The target is a transglutaminase-like superfamily protein from Lachnospiraceae, with the sequence: MINLRSFIFDNKEKSVTIKAYIYSFYYRYIVKHTPAKKLEDRLGVRGEETPYEESRDKIDLAKLYAFHINRITERLPWEEKCLVRALSLRKFLIKKNIPCTIYLGVKTEKGKLEAHAWLRCGNLWATGGNGDEYTTVAKFATY

The starting design is a 92-residue minibinder: GKLSKKTLRRLALALARKFVKIVADEDDDDDDDDDDDKELMKKGATEGLSEFLFETFQEVDPEIIVALFEQFFSDEELEENEDYQILKKVVQ

Predicted starting complex, target first:
Amino acid sequence: MINLRSFIFDNKEKSVTIKAYIYSFYYRYIVKHTPAKKLEDRLGVRGEETPYEESRDKIDLAKLYAFHINRITERLPWEEKCLVRALSLRKFLIKKNIPCTIYLGVKTEKGKLEAHAWLRCGNLWATGGNGDEYTTVAKFATY
Amino acid sequence: GKLSKKTLRRLALALARKFVKIVADEDDDDDDDDDDDKELMKKGATEGLSEFLFETFQEVDPEIIVALFEQFFSDEELEENEDYQILKKVVQ
Repeated sequence: MINLRSFIFDNKEKSVTIKAYIYSFYYRYIVKHTPAKKLEDRLGVRGEETPYEESRDKIDLAKLYAFHINRITERLPWEEKCLVRALSLRKFLIKKNIPCTIYLGVKTEKGKLEAHAWLRCGNLWATGGNGDEYTTVAKFATY
Repeated sequence: GKLSKKTLRRLALALARKFVKIVADEDDDDDDDDDDDKELMKKGATEGLSEFLFETFQEVDPEIIVALFEQFFSDEELEENEDYQILKKVVQ
């Protein structure tokens, strides 16, 4: 209830919010229907990291996009939500020529393997946290 | 009010299609990303978003749905949408 009312009356960034919804549902569909090996081709250049220095304007845009993506996906009951968030944010950043790095990591929690995806833009850990709890198994740069 | 689930489902689908079109029009000129094809993107996003909107529409005041449609559809589109006209009557 509050989400739709706030969207109509209080949201100055409706275009970004609409894109966040569309990219999230698109990448949800892609993640569900794309084999893992082909999915890697959408993450960037394997084995590379983008610089940690980035202009304030580009970092502020990354914060804005991440805020909307995280907010609209928070209540969605999706598995692999972190990867959907990372891919969606990457899509926003590509269109603005903002470099980013997606990380994939794993940890073992009580005998079960848990995978995670997160994204960094400059010195900002923009979505998915900074990976402290995980062992990085792959990284992908987008320029 | 008196809104049937069928009416809400059709409204949700209409809005989902509108949002997909807005984004597709904005993204059309620069995306050489290796996403399968446009029809698959449109179908997948529309189906998922439509279901989400339908569930949300069942939980909110009809006035919110009216405001949402009035924000994203032209007066001409609204005049031609029978489900919107039903919705408008319920709110009044």

The site is largely helical. Target residues Leu4, Phe7, Ile8, Ile18, Tyr21, Ile22 and Phe25 form a hydrophobic surface, which the binder covers with three helices, while target Lys19 and Lys95 pair with acidic residues on the first of them. Structures and outcomes throughout are computed, and none is measured experimentally. Each candidate is made from, and compared with, the best design so far, called the incumbent.

## Candidate 1: L68F

With L68F, in helix 3, predicted affinity falls sharply. Leu68 rests against target Leu4, Phe7 and Ile8, whereas the variant has no reliable binding pose. Phenylalanine is also hydrophobic, but its rigid ring is probably too bulky for this space.

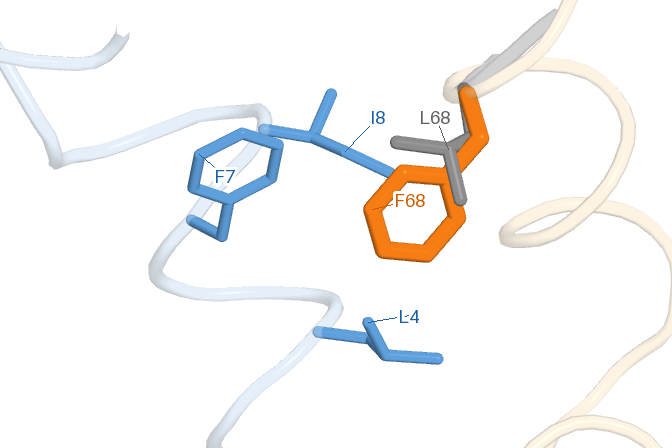
L68F beside target Leu4, Phe7 and Ile8, with the old side chain gray, the new one orange and target residues blue. The close-ups each come from a single predicted structure, whose polar contacts are dashed; only those that persist from model to model count as bonds in the text.

## Candidate 2: D37E

The loop change D37E brings a large fall in predicted affinity. Asp37 has no stable partner on the target, yet adding one methylene at constant charge leaves the binder's placement uncertain. The contacts do not explain this result.

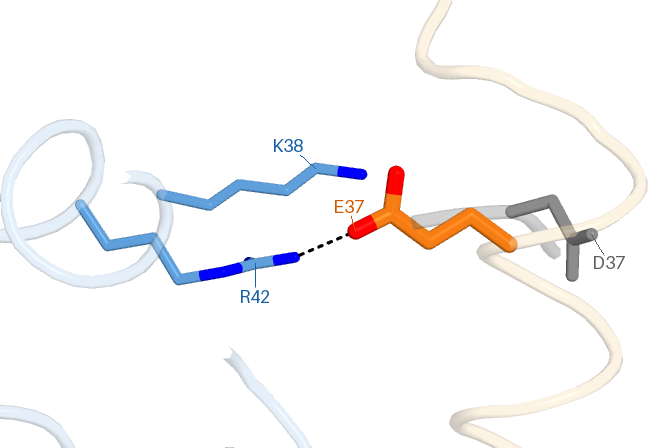
D37E with target Lys38 and Arg42.

## Candidate 3: D27L

Predicted affinity falls steeply with D27L, in helix 1. Asp27 hydrogen-bonds to target Tyr23 and forms a salt bridge with target Lys95. Leucine can do neither, which may be why no convincing complex emerges.

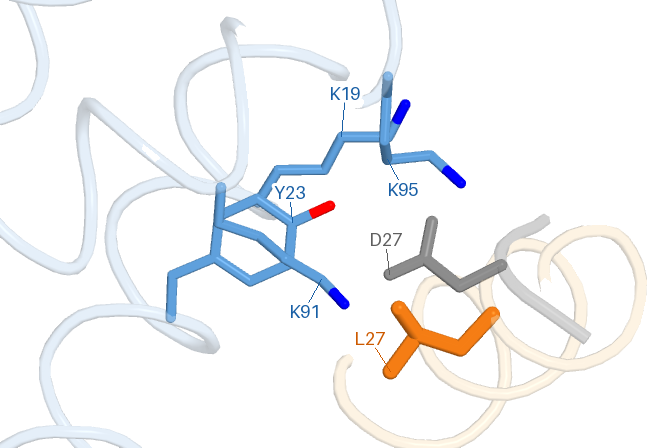
D27L with target Lys19, Tyr23, Lys91 and Lys95.

## Candidate 4: L49P

L49P puts proline into helix 2, and predicted affinity falls heavily. Leu49 lies against the rings of target Tyr21 and Phe25; the variant cannot be placed with confidence. Lacking a backbone amide hydrogen, proline probably disturbs the helix as well as giving up this packing.

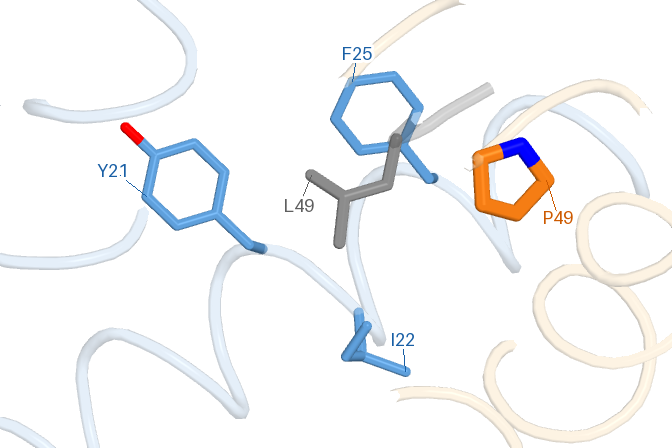
L49P with target Tyr21, Ile22 and Phe25.

## Candidate 5: G48W

One position earlier, G48W makes predicted affinity fall far below the incumbent's. Gly48 only grazes target Phe25, and with tryptophan the binding mode is unresolved. The helix may pass too close to the target to admit an indole ring.

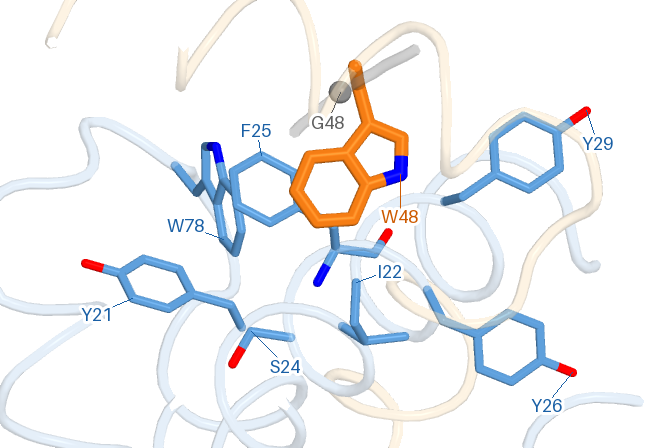
G48W with target Tyr21, Phe25, Tyr26, Tyr29 and Trp78.

## Candidate 6: L40Q

A steep fall in predicted affinity follows L40Q, also in helix 2. Leu40 leans on target Tyr29, while the glutamine variant finds no dependable pose. A polar amide is plausibly a poorer partner for that aromatic ring.

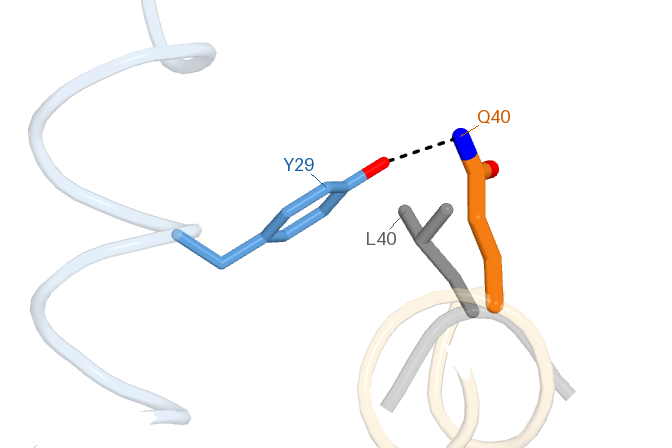
L40Q with target Tyr29.

## Candidate 7: F52M

For F52M, further along helix 2, predicted affinity falls sharply. Phe52 nestles among target Tyr21, Phe25 and Leu76, and methionine leaves the complex poorly defined. This suggests that the patch needs the broad, rigid ring in addition to hydrophobicity.

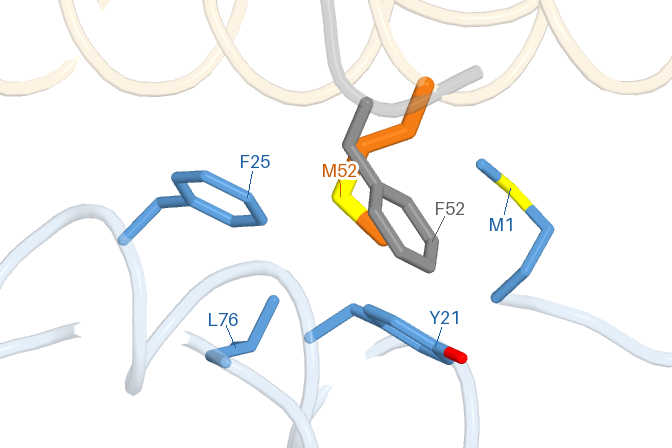
F52M with target Met1, Tyr21, Phe25 and Leu76.

## Candidate 8: V20I

V20I adds one carbon in helix 1, and predicted affinity falls by a wide margin. Val20 makes only glancing contact with target Ile22, yet the isoleucine variant has no trustworthy pose. There may be little spare room here, either against the target or within the binder.

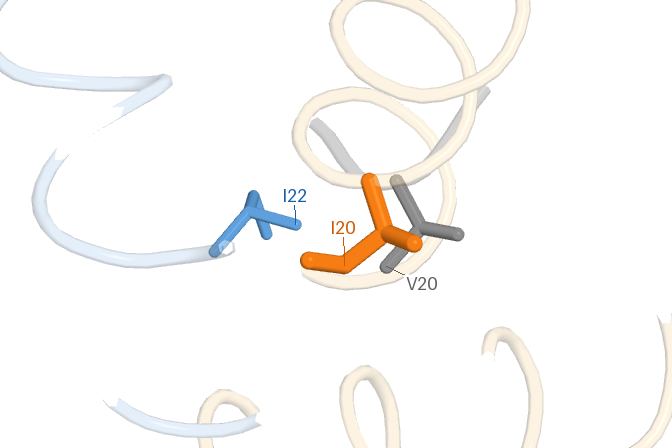
V20I with target Ile22.

## Candidate 9: D33L

With the loop change D33L, predicted affinity falls greatly. Asp33 scarcely reaches target Lys91, and the leucine variant settles into no clear position. Weaker attraction to nearby basic residues is possible, but so faint a contact explains little.

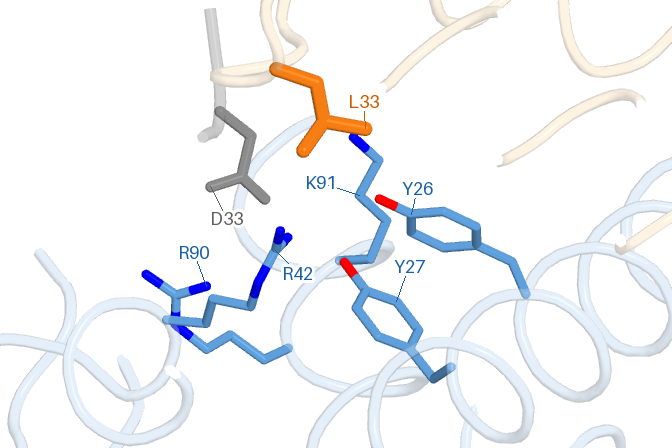
D33L with target Tyr26, Tyr27, Arg42, Arg90 and Lys91.

## Candidate 10: V20A

V20A removes two carbons in helix 1, and predicted affinity rises sharply. Ala20 brushes target Ile22 as lightly as valine does, but binder Asp27 gains a salt bridge with target Lys19. Taken with V20I, this suggests that a smaller side chain lets the helix seat better. The V20A design becomes the incumbent.

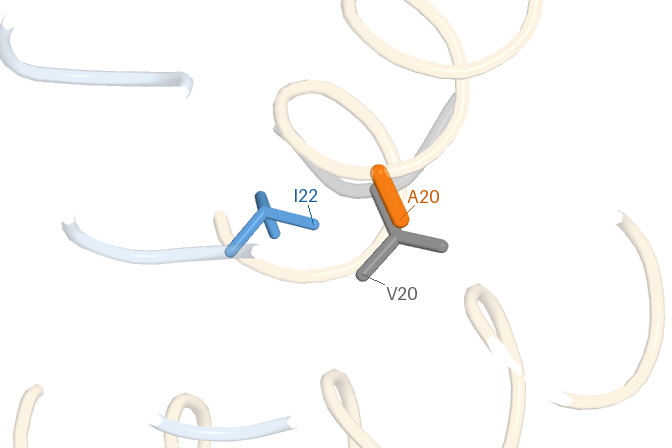
V20A with target Ile22.

## Candidate 11: Q71I

Predicted affinity falls steeply when Q71I is added in helix 3. Gln71 lies against target Lys14, whereas Ile71 meets target Tyr21 in a different binding pose. Replacing a polar residue with a hydrophobic one may favor a competing, poorer arrangement.

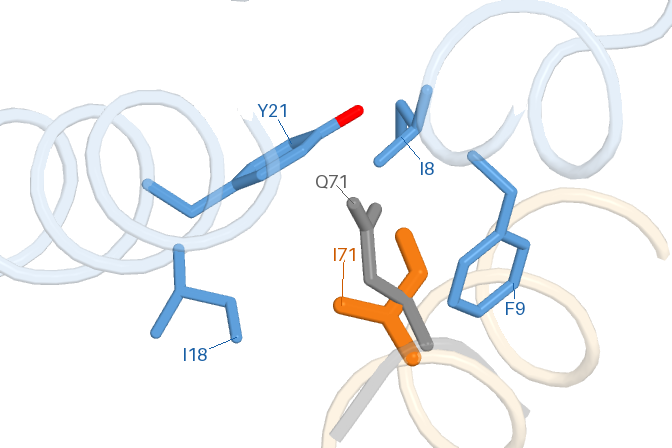
Q71I with target Ile8, Phe9, Ile18 and Tyr21.

## Candidate 12: L49I

L49I exchanges one isomer for another, with a large fall in predicted affinity. Leucine's packing against target Tyr21 and Phe25 gives way to an uncertain complex. Isoleucine branches nearer the backbone and, like proline, probably fails to reproduce leucine's shape and its fit within a helix.

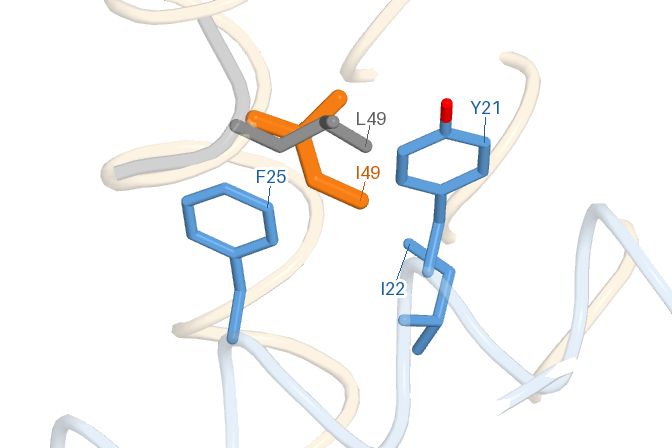
L49I with target Tyr21, Ile22 and Phe25.

## Candidate 13: D36T

With D36T, in the acidic loop, predicted affinity falls. In the incumbent, Asp36 hydrogen-bonds to target Tyr26 and Tyr27, rests against the former, and forms salt bridges with target Arg42 and Lys91. Thr36 holds no lasting contact. A neutral hydroxyl apparently cannot replace a carboxylate among these hydrogen-bond donors and positive charges.

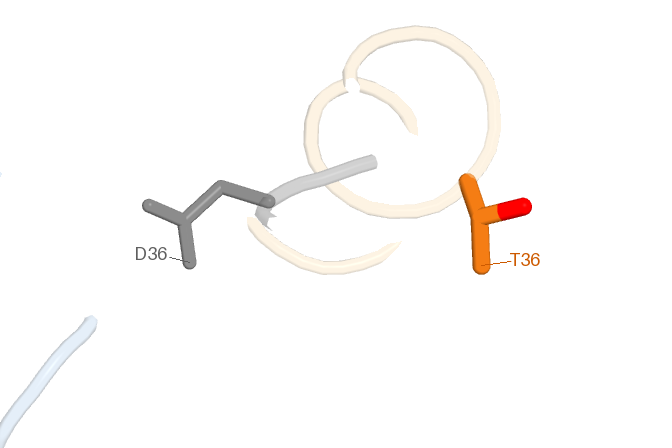
A close view of D36T.

## Candidate 14: F52D

F52D places a charge in helix 2, and predicted affinity falls heavily. The ring's contacts with target Tyr21, Phe25 and Leu76 disappear, and the binder repositions with Asp52 against target Ile18. Burying a carboxylate in the original patch would probably be costly, and the result agrees with F52M in pointing to the value of the ring.

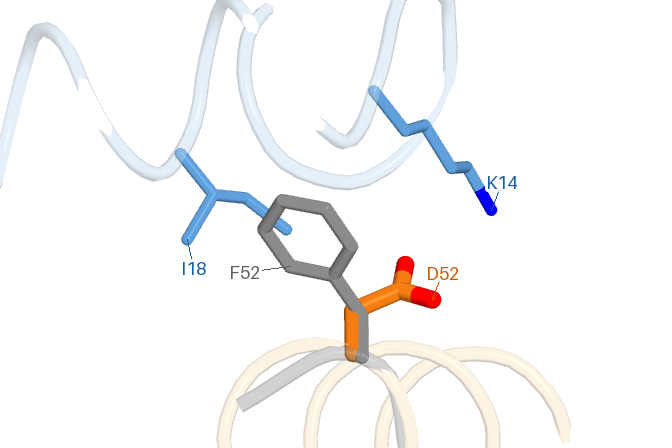
F52D with target Lys14 and Ile18.

## Candidate 15: V60T

Predicted affinity rises with V60T, in the loop between helices 2 and 3. The incumbent's Val60 touches target Met1, whereas Thr60 sits against target Leu4. Elsewhere, binder Phe52 gains contact with target Ile2, and binder Phe19 loses contact with target Phe7. Threonine keeps valine's branched shape while introducing a hydroxyl, which may suit a partly exposed loop and allow the packing to adjust. V60T is carried forward with V20A.

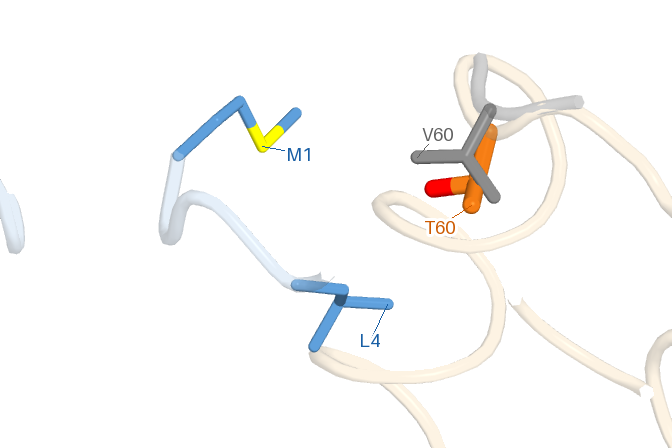
V60T with target Met1 and Leu4.

## Candidate 16: Q71S

Q71S shortens a side chain in helix 3, and predicted affinity falls. Serine gives up glutamine's contact with target Lys14 and only skims target Ile8. Binder Asp27 also loses its backbone hydrogen bond to target Lys95, although binder Phe19 and Leu40 pick up target Phe7 and Tyr29, respectively. Together with Q71I, this suggests that both length and polarity matter here.

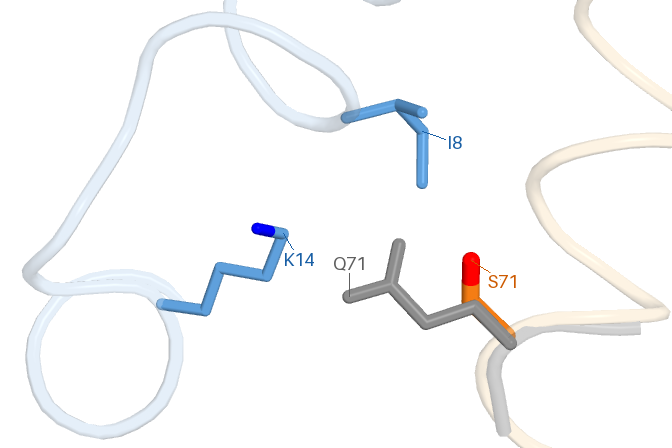
Q71S with target Ile8 and Lys14.

## Candidate 17: V23G

A sharp fall in predicted affinity accompanies V23G, in helix 1. Val23 fits among target Ile18, Lys19, Ile22 and Tyr23, and without its side chain no credible pose is found. Glycine probably leaves a cavity and loosens the helix.

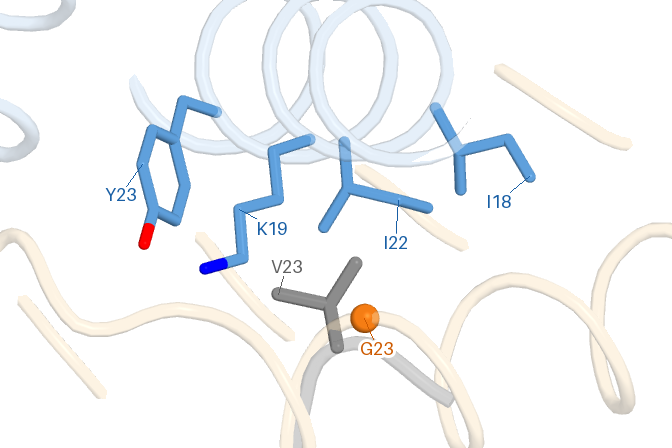
V23G with target Ile18, Lys19, Ile22 and Tyr23.

## The resulting design

The best design carries V20A and V60T. Its modelled interface is confident, and its predicted affinity is far above that of the starting design. Its sequence is: GKLSKKTLRRLALALARKFAKIVADEDDDDDDDDDDDKELMKKGATEGLSEFLFETFQETDPEIIVALFEQFFSDEELEENEDYQILKKVVQ

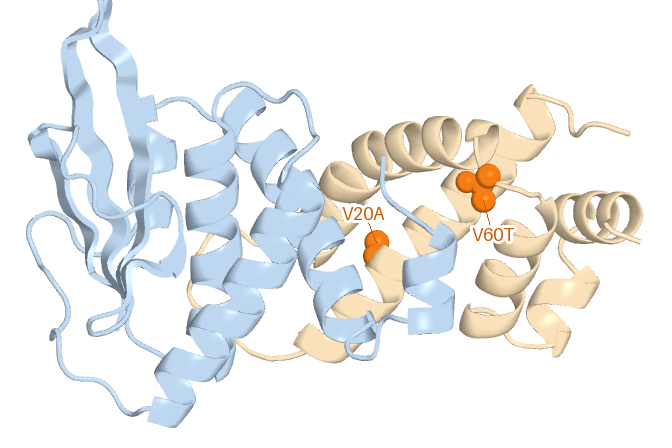
The final complex, with the target pale blue, the binder pale orange and the side chains changed by V20A and V60T as orange spheres.

The predictions favor a closely fitted hydrophobic interface. Binder Phe19 and Val23 cover target Ile18 and Ile22, binder Leu49 and Phe52 meet target Tyr21 and Phe25, and binder Leu68 lies on target Leu4, Phe7 and Ile8. Among the side chains tried, the preference is for valine at 23, leucine at 49 and 68, and an aromatic ring at 52. Leucine is also preferred to glutamine at 40, although its contact does not persist in the final complex.

Around this core, the predictions favor carboxylates that reach the target's basic residues and tyrosines. Binder Asp27 engages target Lys19, Tyr23 and Lys95, and binder Asp36 engages target Tyr26, Tyr27, Arg42 and Lys91. They also favor a small alanine at binder position 20, threonine at 60 and a long, polar glutamine at 71.

Changes to avoid, on this computed evidence, are added bulk at binder positions 20, 48 or 68, proline or glycine in place of helical packing residues, a charge at 52, and the replacement of aspartate at 27, 33, 36 or 37. Even conservative exchanges such as L49I are disfavored, so side-chain shape appears to matter here alongside chemical class.